The target is a protein annotated as neurocan core from Paramuricea clavata, possibly a single domain of it.

Target sequence: MCYIVGNKTSHDYLTWPEAEKKCQRIGNNGHLVSIHSQSQQNFIRSLQRRRESIPMWIGLNDLGTEANYKWTDESTYNYSNWASGQPDNYFRKEDCIHLVVGTGTWNDNNCHENKYSYICKAYNGMCIYAPLFIFKILHII

The binder is an antibody Fv, numbered sequentially along each chain.

Starting design: VH: QVQLQESGPGLVKPSQTLSLTCTVSAYSITSNIDWNWIRQHPGKGLEWIGYISEFGYANYNPSLKSRVTISRDTSKNQFSLKLSSVTAADTAVYYCARYDIFYSADSWGQGTTLTVSS VL: DIQMTQSPSSLSASVGDRVTITCRASQNIYYFLAWYQQKPGKVPKPLIYSASNLYSGVPSRFSGSGSGTDFTLTISSLQPEDVATYFCHQDFRSPYTFGAGTKLELK

Modelled complex:
């Protein structure tokens, strides 16, 4: 499994649906990242640190049904790392999830009105285009 | 002001391989741009065939993916479609199109008619 | 695969009428819905991107609305040159798909 981490430059920030669409174009089964354990959360947090801990979209959303969170890759929602007081889902049904600045805990926000960097995952073949070396290390963890 | 133009044989015999080329006025590997092939059967709707991405990743309609290859040659400002083992069902107008992540298919070629006939 | 169901398949209207064409996606496509106009023998012409934004040069009588799964194309006052087939299209998730089209005719 290979990871692509978006740039820290705001010119490359995307809305959540734009980020998911971009991740799907990277390679086989490309999606915004899903997170299923504390160890995986720690790893994803380390990728965020390589981008100065900026806010970054992940694949979690409740766009089908409010408060029914799902990953874009259709994997099971079996782990959470919400920031304190989250999710708050304030007056909206289109909530998408990002890593909080500095901490990497999860926050819900409007999918269309916010632009953040992003973390994609994809399977073999996509790593050819990544400028980053981290993909081989990821499989060891 | 990107302009796209399809070129190809017009007539192909059954079981042969269709080869089409799209020439783009200024082809570049640009972030958020995909290069697509779309076809339209006589008197029918539009069918997406596939694209080649800015990363060189090709993605295909599952209905065609065993027979289709999309490739690029950026030095010639071109991308190409090969469709193997053609039958009369592949008779259609073939379009190339530029897709933008934000603007969708914002530029289309004029189309080229392919007829599969013995 | 995301199915795009377009309704009606055909309609007739008079000049000046308000015309509405609907498109339903089988899965959430957010706002990644575009509308295309095709006249006989011509290439599809882009009308609307991201559900509601007009392409450059498209008359303001055209508008789009919707998000998620339900989308609408509206012509506020039909003109003779609007006689065409209209297609909706999603490019959120591969394979990209089109509606079957709506053939619009003058009464």

The site is a helical stretch of the target from W16 to I26, together with nearby loop residues such as L14, L63, H112 and N124. Every structure here, and every gain, loss or tie, is a computational estimate rather than a measurement. Each trial is compared with the baseline, meaning the best design so far.

The first trial, heavy I to L at position 101, appears to improve predicted binding. This CDR-H3 residue keeps its backbone hydrogen bond to target K21 and its packing on K21 and K22, and now also reaches L14 and R25. Leucine branches farther from the backbone, which may suit this surface. The contacts around R25 also rearrange: heavy N32 and Y51 gain hydrogen bonds, while heavy E54 loses its salt bridge. The swap joins the baseline.

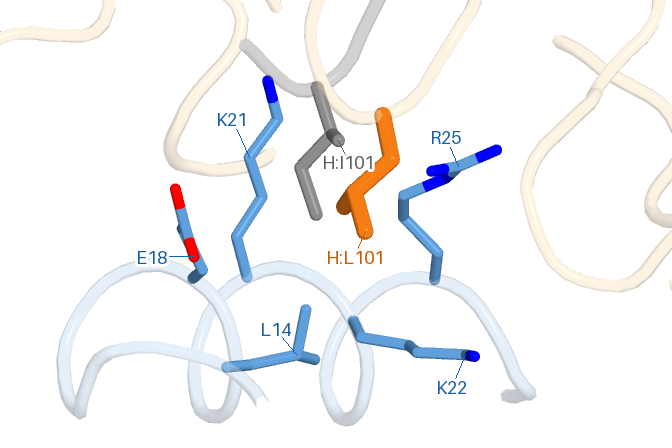
Heavy I to L at 101 beside target L14, K21, K22 and R25, with the old side chain gray, the new one orange and target residues blue. Each close-up shows one of several predicted models, with close polar atoms joined by dashes; the description keeps to bonds found in a majority of the models.

Versus the baseline, light F to N at position 32 is predicted to bind far worse. The CDR-L1 ring lies against target P17, E18 and K21, and the variant cannot be placed reliably. A small amide probably cannot cover the proline and the carbon stems of those charged residues.

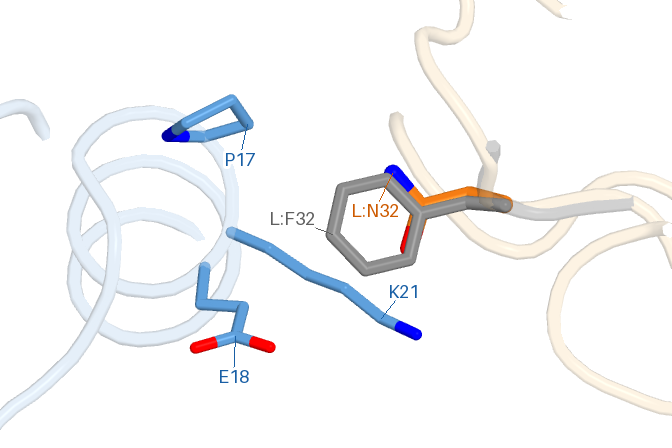
Light F to N at 32, overlaid on the earlier pose, with target P17, E18 and K21.

In terms of modelled binding, heavy F to Y at position 102 is a large step backward. Phenylalanine in CDR-H3 packs against target L14 and E18, whereas tyrosine only grazes E18, and heavy S31, N32 and Y51 lose hydrogen bonds. The extra hydroxyl may not fit this snug spot.

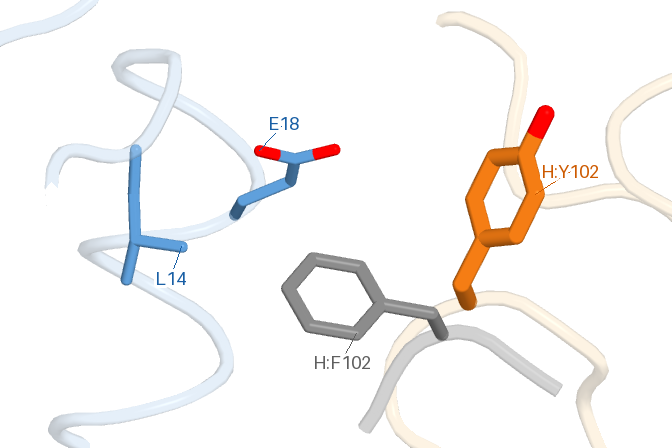
Heavy F to Y at 102, with target L14 and E18.

Predicted affinity drops after heavy Y to V at position 57. The CDR-H2 tyrosine rests on target N124, while valine just brushes I26 and G27, and heavy S31 loses its bond to K22. Valine is probably too short to reach across to that loop.

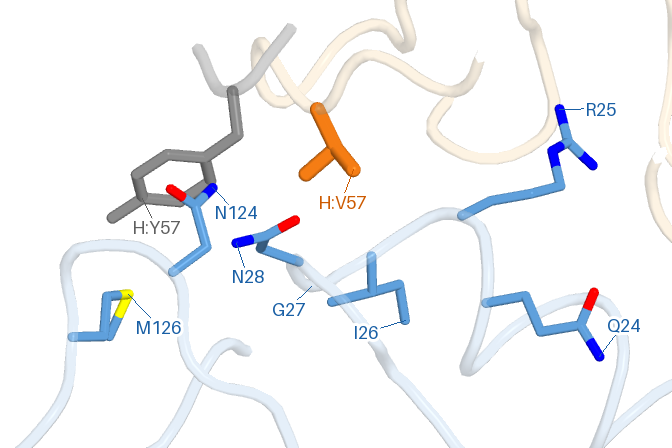
Heavy Y to V at 57, with target I26, G27 and N124.

Three heavy swaps together, D to N at position 34, Y to W at 57 and S to N at 104, appear to impair predicted binding severely. In the baseline, D34 forms a salt bridge with target R25, Y57 meets N124, and S104 hardly reaches K21. No dependable complex emerges for the variant, and the blame cannot be divided.

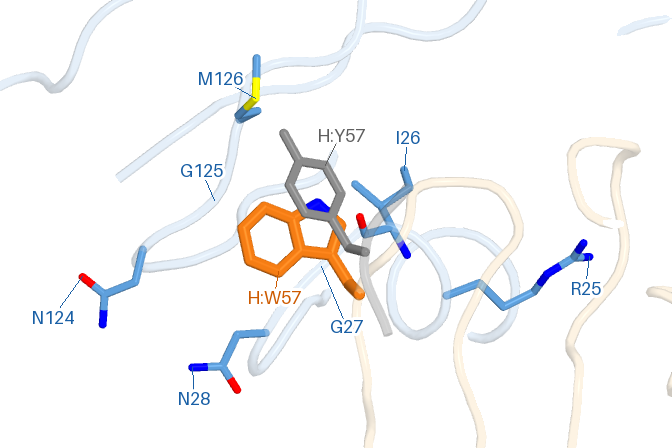
Heavy Y to W at 57, with target R25, I26, G27 and N124.

Against the baseline, light F to D at position 92 is expected to bind much worse. This CDR-L3 ring leans on target E20 and K21, and the aspartate variant finds no convincing pose. The swap removes a broad nonpolar face and may also put a negative charge too near E20.

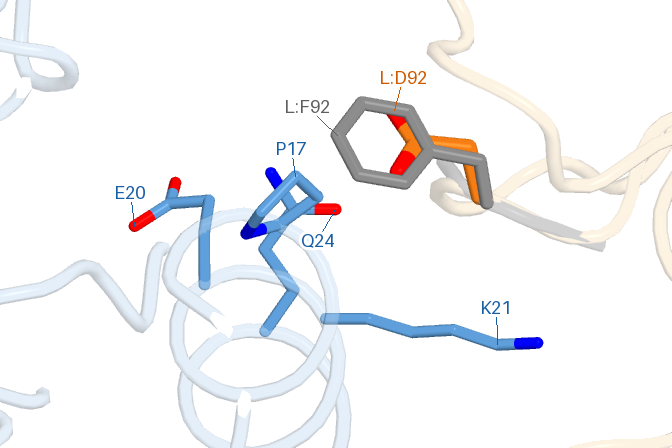
Light F to D at 92, with target P17, E20, K21 and Q24.

For predicted binding, light Y to L at position 96 is roughly neither a gain nor a loss. The CDR-L3 tyrosine only skims target R25 and leucine makes no consistent contact, so there seems little to lose here. The baseline keeps tyrosine.

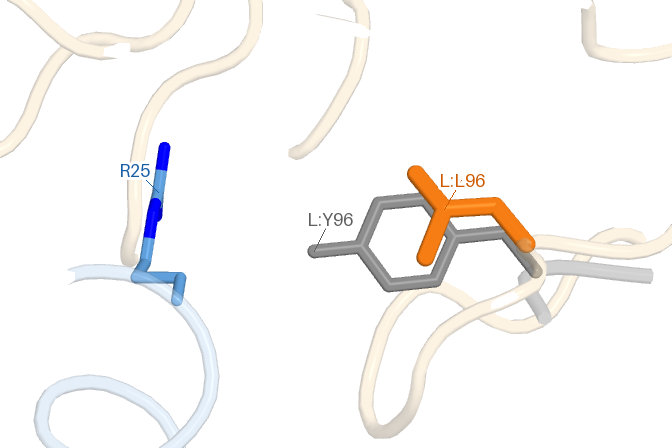
Light Y to L at 96, with target R25.

Computed affinity is about unchanged after heavy F to V at position 55. In the baseline this CDR-H2 ring sits on the target's terminal I140 and I141. Valine touches I26 and I140 only lightly, while light Y31 picks up packing on P17. The ring's contact with the tail looks dispensable, but the swap is not kept.

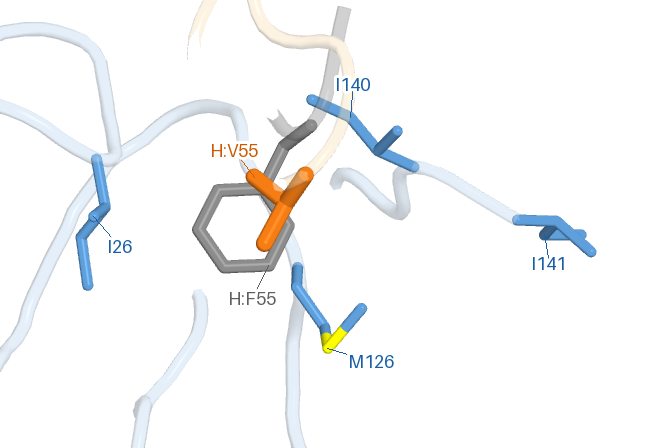
Heavy F to V at 55, with target I26, I140 and I141.

Light D to Y at position 91 appears to weaken predicted binding. The CDR-L3 aspartate forms a salt bridge with target K21. Tyrosine offers packing and a backbone hydrogen bond instead, while heavy S31, Y51 and L101 lose hydrogen bonds. This suggests that K21 is better met here by an opposite charge than by bulk.

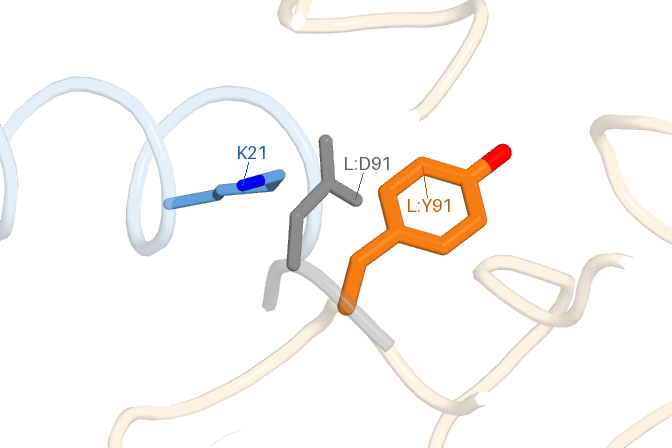
Light D to Y at 91, with target K21.

Versus the baseline, a trial combining heavy D to T at position 34, heavy A to T at 58 and light Y to W at 30 is predicted to bind better. The CDR-L1 tryptophan keeps tyrosine's packing on target W16, P17 and L63 and extends to C111 and H112. Heavy T34 gives up the salt bridge to R25, heavy 58 stays off the target, and light F92 loses contact with E20. The larger ring is a plausible cause, though this trial alone cannot show it. All three swaps enter the baseline.

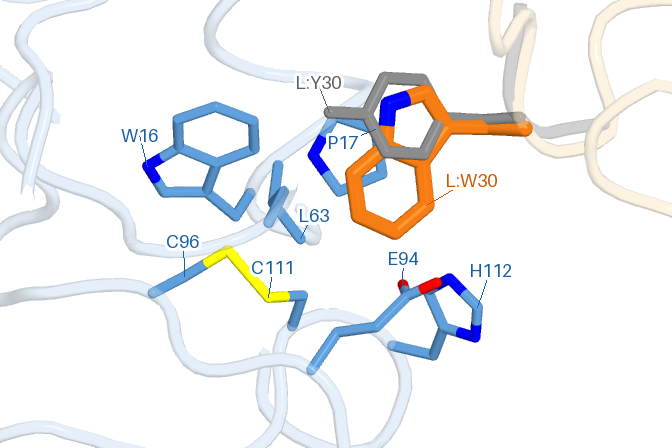
Light Y to W at 30, with target W16, P17, L63, C111 and H112.

In modelled binding, heavy F to V at position 102, light F to K at 32 and light Y to Q at 96 together are a major setback. The variant has no trustworthy pose. Both rings flanking target E18 go at once, along with a faint touch on R25. That fits the earlier losses at 102 and 32, without singling out any swap.

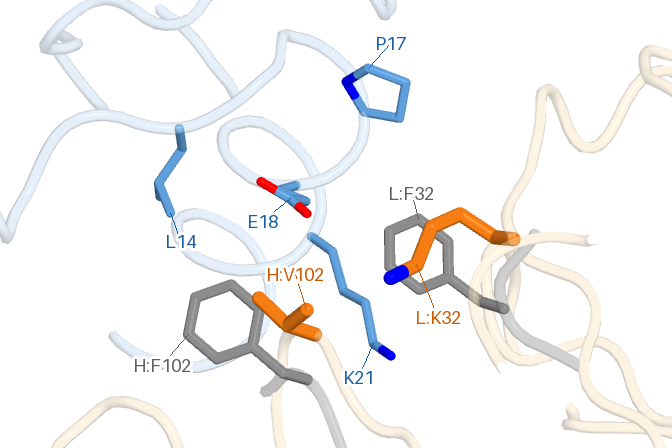
Light F to K at 32 and heavy F to V at 102, with target L14, P17, E18 and K21.

Expected affinity falls after light W to Y at position 30. Tyrosine still covers target W16, P17 and L63 but no longer reaches C111 or H112, and light Y31 loses its packing on E18. This reversal isolates the tryptophan as a real contributor in the model, probably because its larger ring spans both the helix and the neighbouring loop.

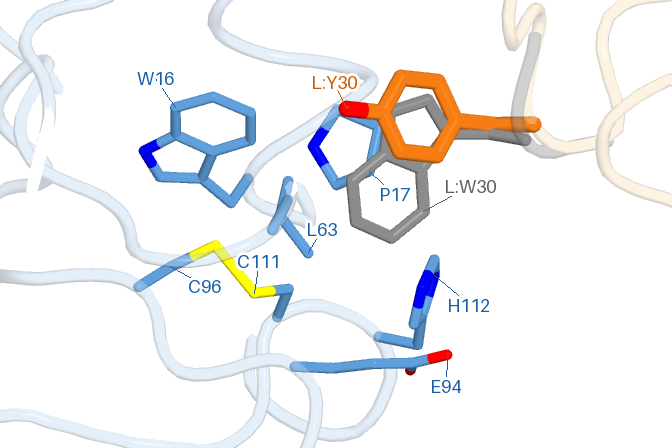
Light W to Y at 30, with target W16, P17, L63, C111 and H112.

Heavy I to S at position 29 appears to strengthen predicted binding. Neither side chain at this CDR-H1 position makes steady contact with the target, so direct contacts do not explain it. Elsewhere, light D91 gains a salt bridge and a backbone hydrogen bond with target R25, and heavy Y51 packs against that arginine, while heavy N32 and L101 let go of it. The smaller residue may let the loops settle differently. The baseline takes on the serine.

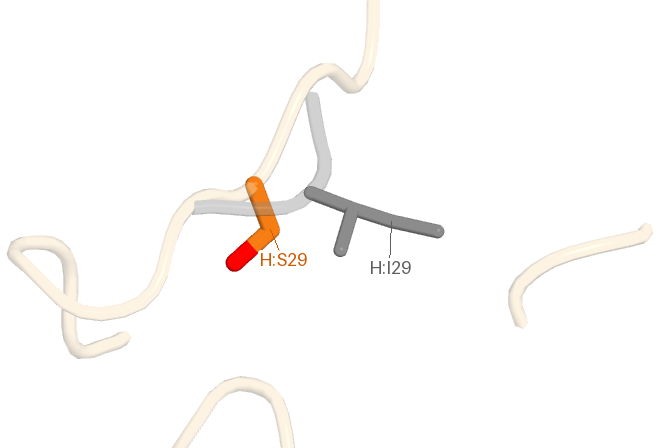
Heavy I to S at 29, with no target residue close enough to draw.

Compared with the baseline, three light swaps, W to N at position 30, Y to F at 31 and D to A at 91, are predicted to bind far worse. They remove the broad ring on target W16 and P17, the hydroxyl that can bond to T15 and E18, and the charge paired with K21 and R25. No reliable pose results, and any of these losses could matter.

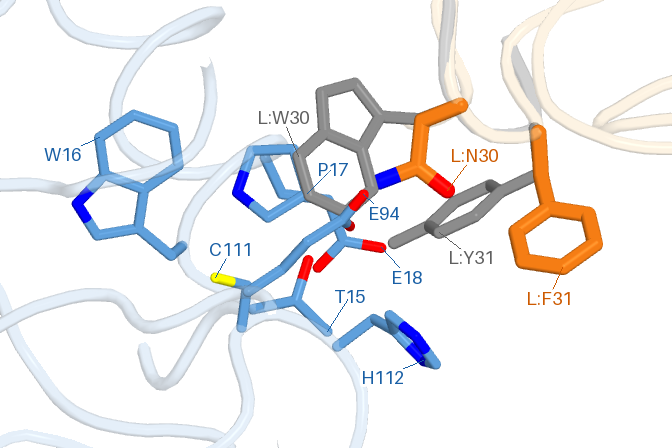
Light W to N at 30 and Y to F at 31, overlaid on the earlier pose, with target T15, W16, P17, E18 and H112.

In terms of computed binding, heavy D to K at position 100, heavy F to S at 102 and light W to L at 30 together are a big step down. Heavy 100 only grazes target R25 with either charge. Heavy S102 trades packing on L14 and E18 for a hydrogen bond to E18, light L30 falls short of C111 and H112, and light Y31 loses its bond to E18. Lost ring coverage is a likely cause, but the swaps are not separated.

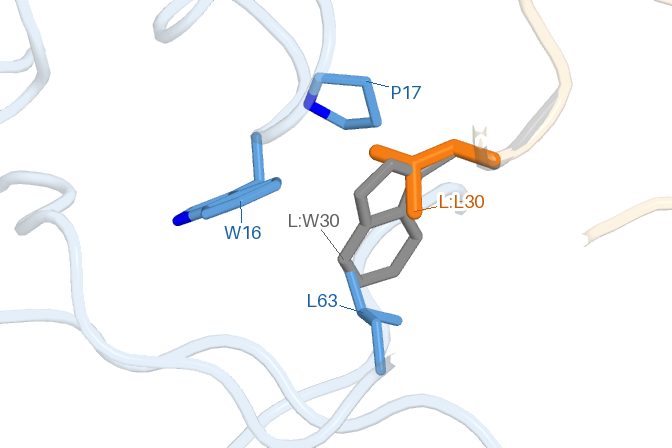
Light W to L at 30, with the old binder overlaid on the new pose beside target W16, P17 and L63.

The best design overall carries heavy S29, T34, T58 and L101 plus light W30. It is predicted to bind far better than the start, with a confidently modelled interface.

Final design: VH: QVQLQESGPGLVKPSQTLSLTCTVSAYSSTSNITWNWIRQHPGKGLEWIGYISEFGYTNYNPSLKSRVTISRDTSKNQFSLKLSSVTAADTAVYYCARYDLFYSADSWGQGTTLTVSS VL: DIQMTQSPSSLSASVGDRVTITCRASQNIWYFLAWYQQKPGKVPKPLIYSASNLYSGVPSRFSGSGSGTDFTLTISSLQPEDVATYFCHQDFRSPYTFGAGTKLELK

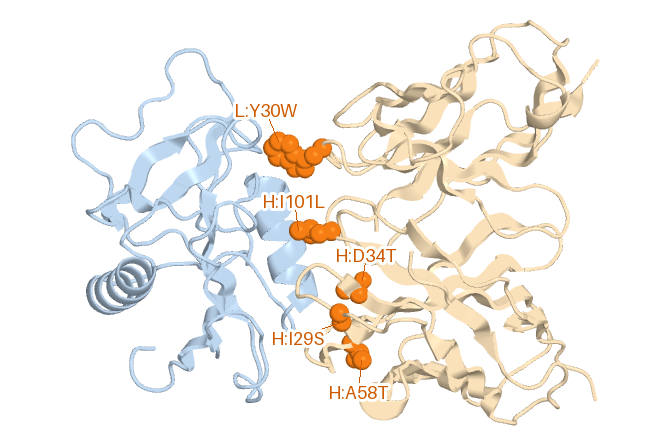
The final complex, with the target pale blue, the binder pale orange and side chains that differ from the start as orange spheres.

For this target, the predictions favor nonpolar cover along the helix, with a well-placed negative charge. That means tryptophan at light 30 spanning target W16, P17, L63, C111 and H112, phenylalanines at light 32 and 92 against K21 and its neighbours, and leucine and phenylalanine at heavy 101 and 102 over L14. Aspartate at light 91 pairs with K21 and R25, and tyrosine at heavy 57 reaches N124. Light Y31 hydrogen-bonds to T15 and E18, though it is never tested alone. Away from the contacts, serine is preferred to isoleucine at heavy 29.

Heavy 55 and light 96 tolerate the smaller hydrophobic residues tried, and an acid at heavy 34 is not essential. The predictions argue against shrinking the rings at light 30 or heavy 57, putting small polar residues at light 32 or 92, adding a hydroxyl at heavy 102, or trading the charge at light 91 for bulk.